User: The target is the HTH-type transcriptional regulator SarZ.

Target sequence: MNSAFEEETVVNLKLMTIFARLGKSISNKVVPDIKKYGLTPNQFGVLEALYNKGPLTVNEIIVKTLSSSGNIDLVIKNLEKMNLVMKRVSAEDKRCRKVELTEKGWELISTVFPEHVLCVDNMFSRMGLSEKKELSKLMKNLSKSIGEL

Starting binder: MLTKEEREEAKYKRKLLRAQIKIIEESKDKQAKRGASDSIIKVIKRQLKKYKKEEKKYSELLKQ

Here is the predicted structure of the unmutated complex.
């Protein structure tokens, strides 16, 4: 029996499968390195955001880690319990509470993140730089198009 | 006298330290710009000083 779908629909369905498989492949390489430091992926994501961006509000963390608000509040609470982050009132706006790395949090993420960078470099090592730039452009355009729906 | 293996390990450690130093310097600037506490900025500066001293040791070792 012939396909029930037009060629473009078949390609769209293949893209869904490709993205899912790629995501799993990336996670299989990244998650073990994170876990050996006693971190979940969500905990690592929060620490990475604070490391790369500086102090952030909870809402800013949600946006940068693409997590739900309920989930991220629990992640931050657990990181506070581990003494890896703390909440602090902004000197510029007393209504604004920011999450900041502690000394222990800084020492941990500053050790872990460079190793993460090497892992990412290795994962993408078989693709040339111009190919990476074109792929990035296509994925950004697609992400924007989906977000406008 | 460094063996070939010791020389290659020293080169790798120096490369890692140089990457760490660069990443930490960029993060320090972002931390300061976003109003990170003076205490965390002092921690970052102390860590940078330590890593730069260690990188210098490997650079001098590799000149032998």
């Amino acid at each position: 029996m012939n396909s029930a779908f037009e060629e473009e629909t078949v390609v769209n369905l293949k893209l869904m499968t490709i993205f899912a498989r790629l995501g799993k492949s990336i996670s299989n390489k990244v998650v073990p390195d994170i876990k050996k430091y006693g971190l979940t992926p969500n905990q690592f994501g929060v620490l990475e955001a604070l490391y790369n961006k500086g102090p952030l509000t909870v809402n800013e963390i949600i946006v940068k880690t693409l997590s739900s608000s309920g989930n991220i509040d629990l992640v931050i609470k657990n990181l506070e319990k581990m003494n890896l982050v703390m909440k602090r009132v902004s000197a510029e706006d007393k209504r604004c509470r920011k999450v900041e790395l502690t000394e222990k949090g800084w020492e941990l993420i500053s050790t872990v993140f460079p190793e993460h960078v090497l892992c990412v470099d290795n994962m993408f090592s078989r693709m040339g730089l111009s190919e990476k730039k074109e792929l990035s452009k296509l994925m950004k355009n697609l992400s924007k198009s989906i977000g406008e729906l | 006298m460094l063996t070939k293996e010791e020389r290659e390990e020293a080169k790798y450690k120096r490369k890692l330290l140089r990457a760490q130093i660069k990443i930490i310097e960029e993060s320090k600037d972002k931390q300061a710009k976003r109003g990170a506490s003076d205490s965390i900025i002092k921690v970052i500066k102390r860590q940078l000083k330590k890593y730069k001293k260690e990188e210098k040791k490997y650079s001098e070792l590799l000149k032998q």

All structures and binding effects here are computed, and only experiments could confirm them.

The first design is Arg34Glu+Ile44Val. In the binder's first helix, Arg34 touches the target's Gly54 and Pro55 and forms a salt bridge with its Glu60. Ile44, in the second helix, rests on the target's Trp106. What happens?

Expert: The pair is expected to hurt, so the starting binder remains the running best. No reliable bound structure emerges. Glu34 may repel the target's Glu60, but the shorter Val44 could also contribute.

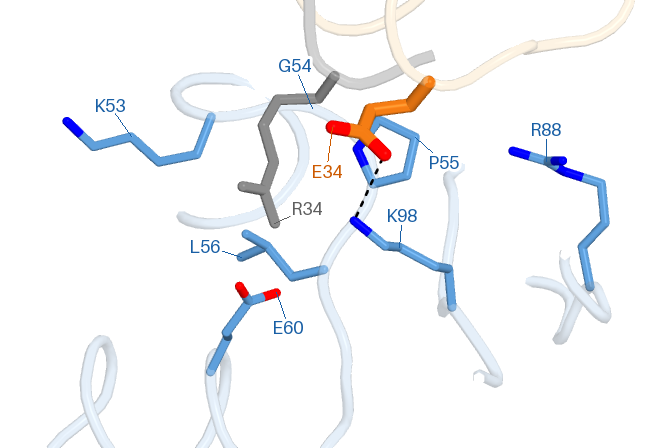
Arg34Glu near the target's Pro55, Glu60 and Lys98, with the old side chain gray, the new one orange and target residues blue. These views use one predicted model apiece and draw its polar contacts as dashes; the text counts only contacts that most of the models share.

User: What about Ile44Pro, at that same contact with the target's Trp106?

Expert: The predicted effect is strongly negative, and the binder's placement is uncertain. Proline lacks the backbone NH that helical hydrogen bonding needs, so it probably distorts the second helix.

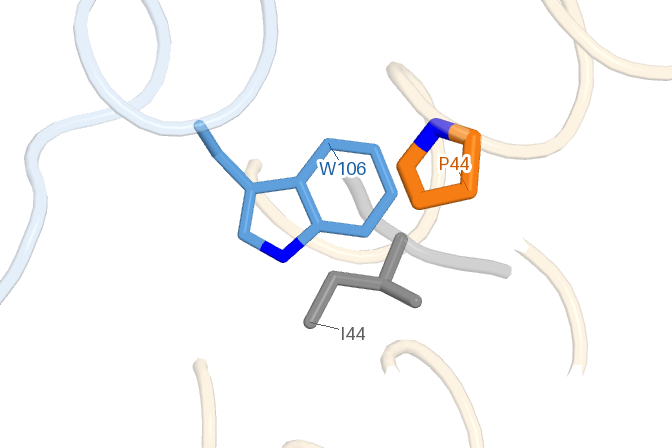
Ile44Pro beside the target's Trp106.

User: Next is Arg34Tyr+Ser37Asn. Arg34 pairs with the target's Glu60, and Ser37, in the binder's loop between the helices, hydrogen-bonds to the target's Glu100.

Expert: This is a poorer predicted binder, with no dependable model of the complex. Losing the positive charge or disturbing the loop could each be responsible.

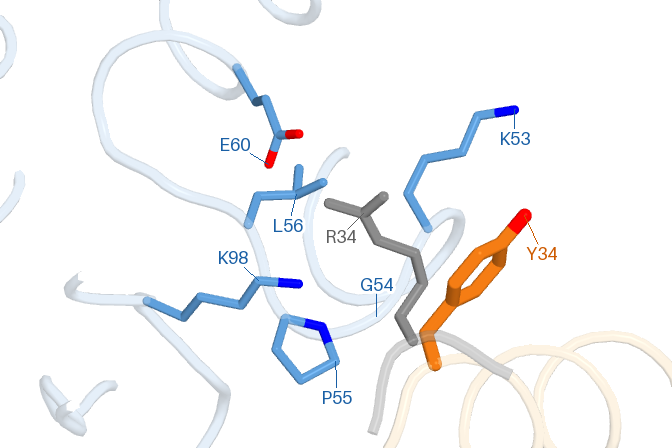
Arg34Tyr near the target's Pro55, Glu60 and Lys98.

User: And Gly35Asn+Ala36Val in that loop? The backbone of Gly35 hydrogen-bonds to the target's Arg88, and Ala36 touches the target's Pro55.

Expert: Together they are computed to be unfavorable, and the new contacts can't be trusted. The turn may need glycine's backbone freedom, though neither substitution is tried alone.

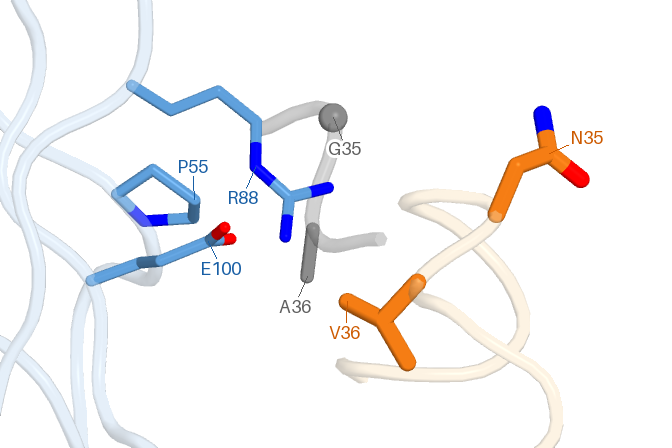
Gly35Asn+Ala36Val near the target's Pro55, Arg88 and Glu100.

User: How does Ile23Val fare? Ile23, in the first helix, lies against the target's Tyr51 and Phe113.

Expert: It is expected to hurt. The binder has no well-defined position, so contacts can't explain why. Valine may simply give up some packing while adding no new interaction.

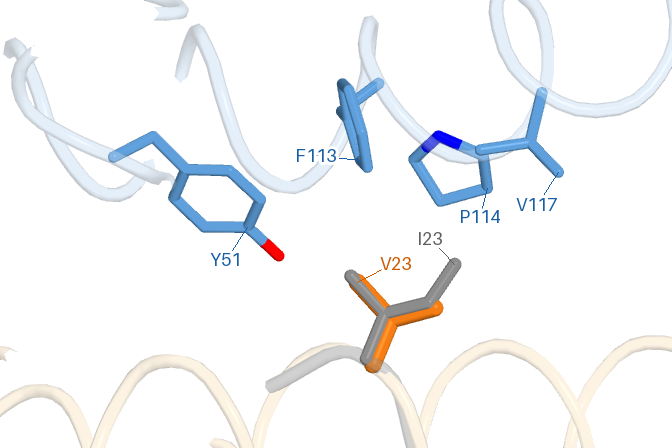
Ile23Val near the target's Tyr51 and Phe113.

User: Now Ala19Ile+Val43Phe. Ala19, in the first helix, has no consistent contact with the target, while Val43, in the second, touches the target's Glu103 and Trp106.

Expert: The predicted effect is strongly positive, making this the running best. Ile19 reaches the target's Pro114, Val117 and Leu118, and Phe43 sets a ring against the same partners valine had. The binder's Lys15 and Leu16 gain contacts, although its Arg46 loses a salt bridge to the target's Glu103. Burying more nonpolar surface probably explains the gain, but the credit can't be divided.

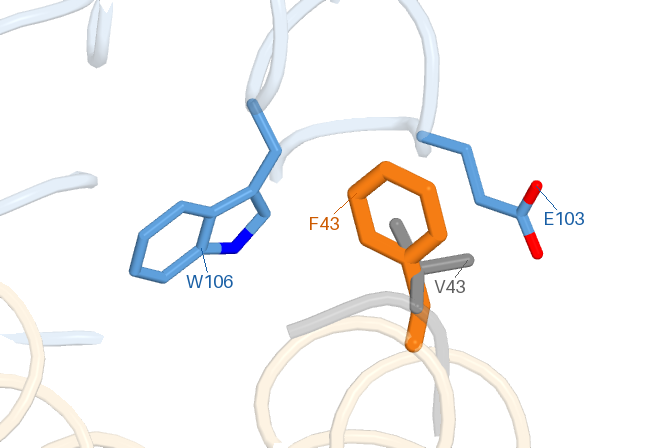
Val43Phe beside the target's Glu103 and Trp106.

User: On that background, what does Ile23Ser do to the spot against the target's Tyr51 and Phe113?

Expert: It is computed to be highly favorable and becomes the running best. Ser23 still touches both rings and adds a hydrogen bond to the target's Tyr51. The binder's Ile24 also gains a backbone hydrogen bond to that tyrosine, and its Ser27 gains one to the target's Trp106. A small side chain with a hydroxyl, which valine lacks, seems to let the helix settle into a better polar network.

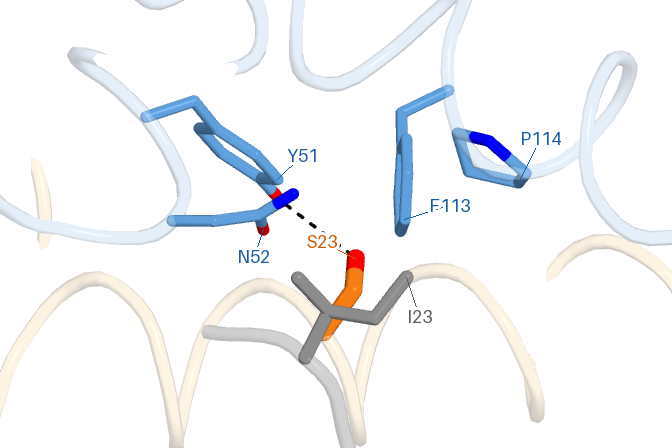
Ile23Ser near the target's Tyr51, Asn52 and Phe113.

User: Next comes Ile24Ala+Gln47Lys. Ile24 touches the target's Trp106 and Ser110, and Gln47, in the second helix, also leans on that tryptophan.

Expert: This is a better predicted binder and takes over as the running best. Ala24 keeps the tryptophan contact and the backbone bond to the target's Tyr51. Lys47 lies along Trp106 and forms a salt bridge with the target's Glu107. The binder's own Tyr51 now meets the target's Trp106 and Ser110. The smaller alanine may make room while lysine complements the acidic surface, but their effects aren't separated.

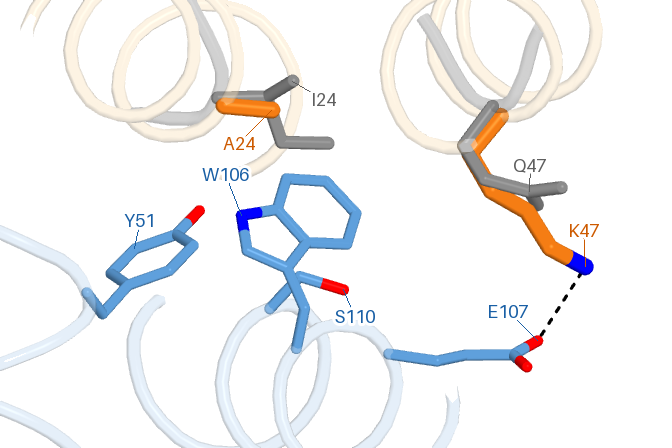
Ile24Ala+Gln47Lys near the target's Tyr51, Trp106, Glu107 and Ser110.

User: What about Ala36Arg+Ile40Phe? Ala36 touches the target's Pro55, and Ile40, early in the second helix, touches the target's Glu103.

Expert: Predicted binding is about the same, so neither is kept. Arg36 gains a salt bridge to the target's Glu100 and a hydrogen bond to its Leu101 backbone. Phe40 reaches the target's Trp106, while the binder's Phe43 loses touch with the target's Glu107. The added contacts bring no evident benefit.

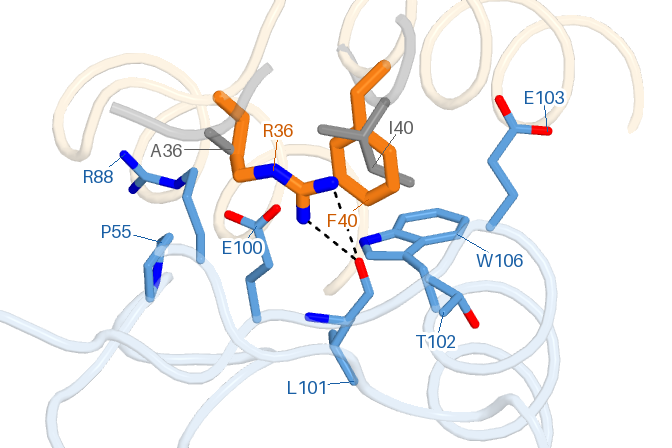
Ala36Arg+Ile40Phe near the target's Pro55, Glu100, Glu103 and Trp106.

User: And Ser23Leu+Ala36Trp? Ser23 hydrogen-bonds to the target's Tyr51, and Ala36 sits by the target's Pro55.

Expert: These are expected to hurt badly. Leu23 touches the target's Tyr51, Phe113 and Pro114 but can't make the hydrogen bond, and Trp36 finds only that same Pro55. Given serine's earlier advantage over isoleucine, position 23 is the likelier cause, though tryptophan may add to the cost.

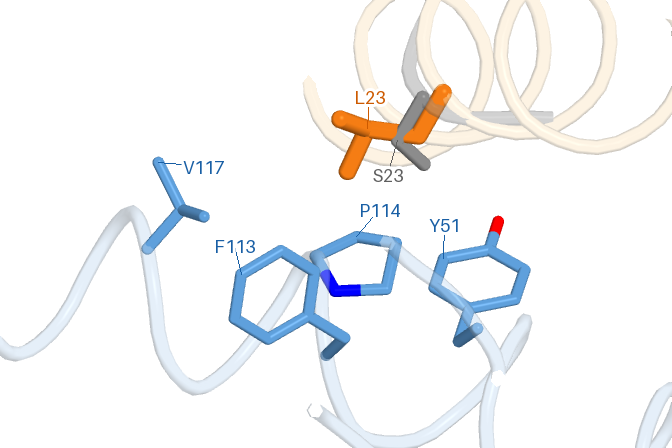
Ser23Leu near the target's Tyr51, Phe113 and Pro114.

User: Now Ala24Arg+Tyr51Trp. Ala24 contacts the target's Tyr51 and Trp106. The binder's Tyr51, in the second helix, touches the target's Trp106 and hydrogen-bonds to its Ser110.

Expert: The result is a much poorer predicted binder. Arg24 adds hydrogen bonds to the target's Ser110, but Trp51 makes no lasting contact. The binder's Tyr12 and Lys15 also come off the target's Leu118, and its Leu16 off the target's Pro114. The extra bulk may lever the first helix away.

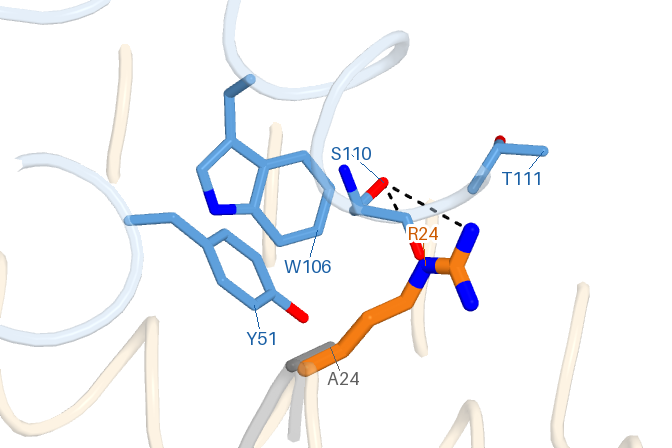
Ala24Arg near the target's Tyr51, Trp106 and Ser110.

User: How about Ile40His+Tyr51Val? Ile40 touches the target's Glu103, and the binder's Tyr51 meets the target's Trp106 and Ser110.

Expert: The predicted effect is neutral, leaving the running best in place. His40 keeps the glutamate contact, while Val51 falls out of the interface. The binder's tyrosine therefore looks dispensable, which suggests that added bulk mattered more in the previous design than losing its contacts.

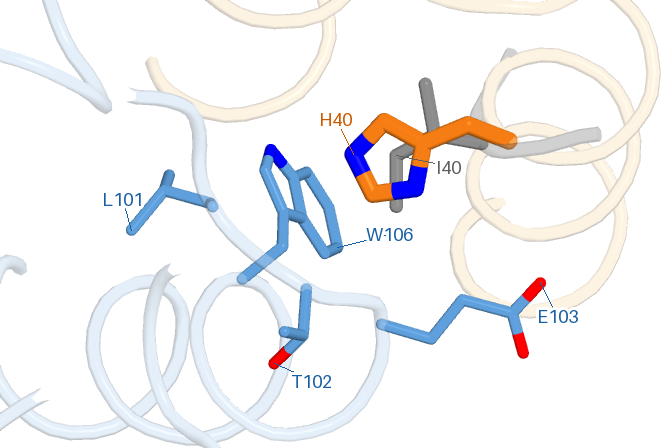
Ile40His near the target's Glu103 and Trp106.

User: What does Leu16Val do? Leu16, in the first helix, lies against the target's Pro114, Glu115 and Leu118.

Expert: Little change is predicted, and leucine stays. Val16 only grazes those residues, so close packing here appears to contribute little.

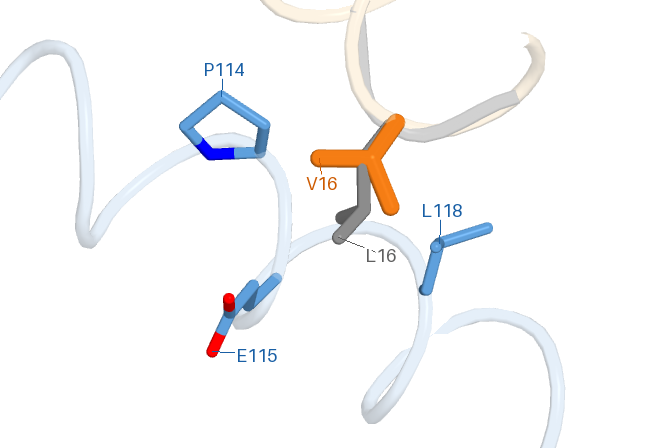
Leu16Val near the target's Pro114, Glu115 and Leu118.

User: Next is Ser23Gln+Gln31Asn. Ser23 hydrogen-bonds to the target's Tyr51, and Gln31, late in the first helix, bonds to the backbone of the target's Leu50 and Tyr51.

Expert: The combination is computed to be unfavorable. Gln23 touches the target's Tyr51 and Phe113 without hydrogen bonding, and the shorter Asn31 trades its bonds for contact with the target's Gly54. Either loss could matter, but polarity alone doesn't seem to reproduce serine's fit.

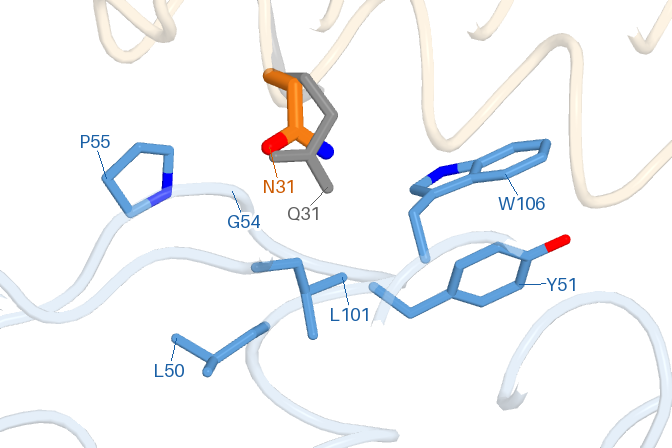
Gln31Asn near the target's Leu50, Tyr51 and Gly54.

User: And Tyr12Phe, where the binder's first helix touches the target's Leu118?

Expert: It is expected to make no real difference and isn't adopted. Phe12 keeps the contact, so the hydroxyl is probably unimportant.

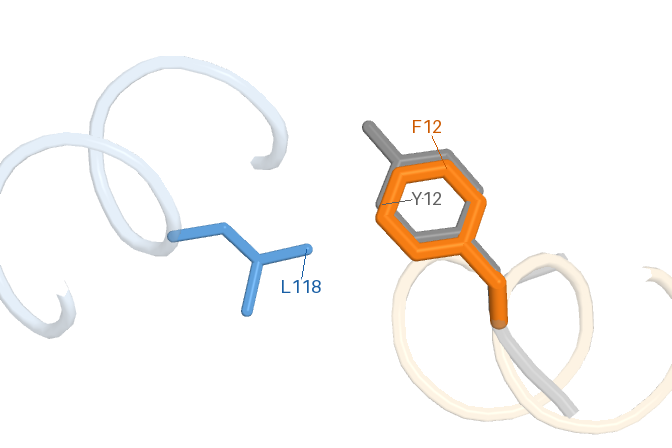
Tyr12Phe beside the target's Leu118.

User: What about Ile19Leu+Arg34Lys? Ile19 covers the target's Pro114, Val117 and Leu118, and Arg34 bonds to the target's Pro55 backbone and Glu60.

Expert: This is a comparable predicted binder, and the running best stands. Leu19 loses Pro114 but holds the rest of that patch. Lys34 keeps the backbone bond without the salt bridge. That bridge thus looks optional, and a long, positive side chain may be enough.

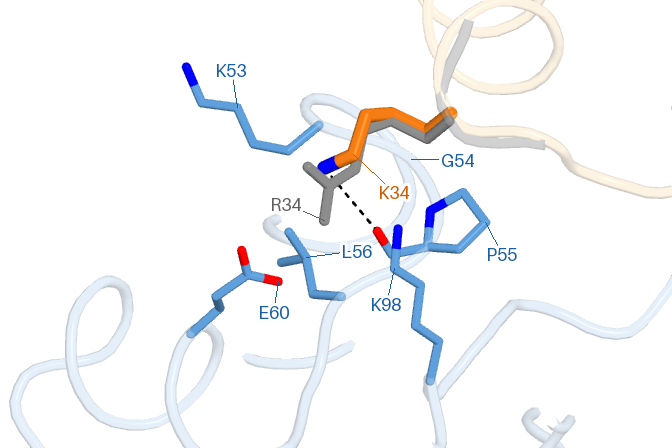
Arg34Lys near the target's Pro55, Glu60 and Lys98.

User: How does Gln31Leu fare, given that Gln31 hydrogen-bonds to the backbone of the target's Leu50 and Tyr51?

Expert: The computed effect is roughly neutral, so glutamine stays. Leu31 gives up those bonds and touches the target's Gly54, while the binder's Ser39 gains a hydrogen bond to the target's Glu103. This tolerance points to position 23 as the likelier problem in Ser23Gln+Gln31Asn.

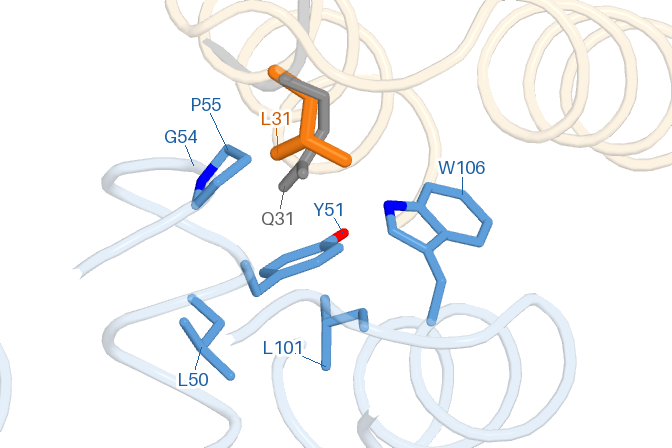
Gln31Leu near the target's Leu50, Tyr51 and Gly54.

User: Now Ile19Ala+Phe43Val, restoring the starting residues. Ile19 meets the target's Pro114, Val117 and Leu118, and Phe43 its Glu103, Trp106 and Glu107.

Expert: The predicted effect is negative. Ala19 just brushes the target's Pro114, and Val43 no longer reaches its Trp106. The salt bridge between the binder's Lys47 and the target's Glu107 goes too. This supports the value of the larger nonpolar pair, without showing which member matters more.

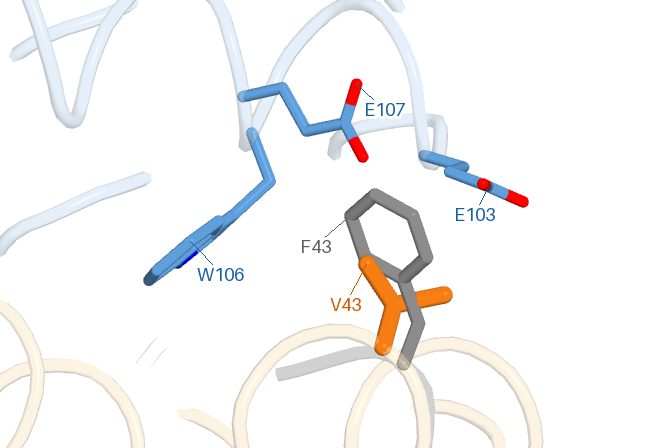
Phe43Val near the target's Glu103, Trp106 and Glu107.

User: And Leu16Phe+Gln31Leu? Leu16 touches the target's Pro114, Glu115 and Leu118, and Gln31 bonds to the backbone of its Leu50 and Tyr51.

Expert: Predicted binding hardly moves, and neither is carried forward. Phe16 extends to the target's Thr111, and Leu31 again touches its Gly54. Since Gln31Leu alone is neutral, position 16 seems about as indifferent to a larger side chain as to a smaller one.

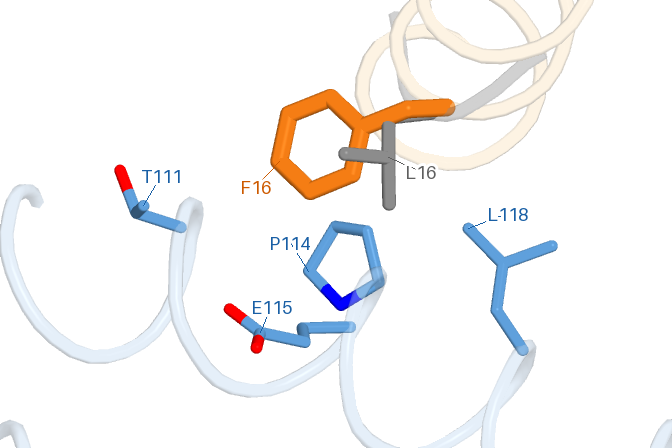
Leu16Phe near the target's Thr111, Pro114, Glu115 and Leu118.

User: Which design is best overall?

Expert: The one carrying Ala19Ile+Ile23Ser+Ile24Ala+Val43Phe+Gln47Lys. It is a far better predicted binder than the start, with a confidently modelled interface.

Final sequence: MLTKEEREEAKYKRKLLRIQIKSAEESKDKQAKRGASDSIIKFIKRKLKKYKKEEKKYSELLKQ

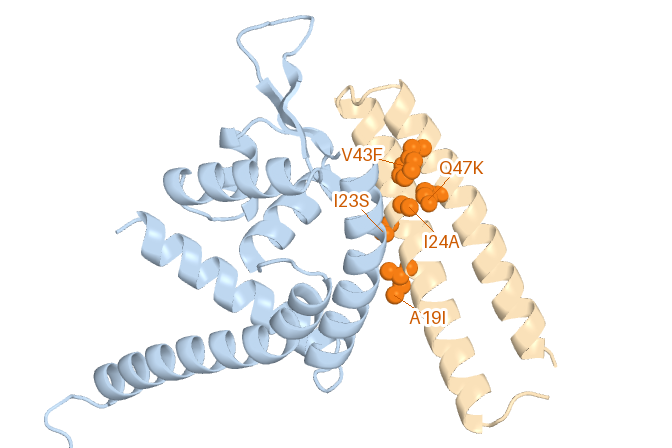
The final complex, with the target pale blue, the binder pale orange and side chains that differ from the start as orange spheres.

User: What does this target want from a binder?

Expert: The predictions favor small residues where the first helix crosses the target's Tyr51 and Trp106. The clearest case is serine at binder position 23, hydrogen-bonding to that tyrosine, with alanine at 24 and Ser27 alongside.

They also favor larger nonpolar side chains on either side: isoleucine or leucine at binder position 19 for the target's patch around Val117 and Leu118, and phenylalanine at 43 against its Trp106. Lysine at 47 suits the target's Glu107, and arginine or lysine at 34 suits the target's loop around Pro55. Support for these, and for Ala24, comes from paired substitutions. Binder positions 12, 16, 31, 40 and 51 tolerate some change.

The predictions argue against proline at binder position 44 and anything tried at 23 other than serine. Less certainly, they disfavor arginine at 24 with tryptophan at 51, glutamate or tyrosine at 34, and replacing Gly35. Extra contacts alone don't reliably improve predicted binding, so each side chain's size needs to match the room the target leaves for it.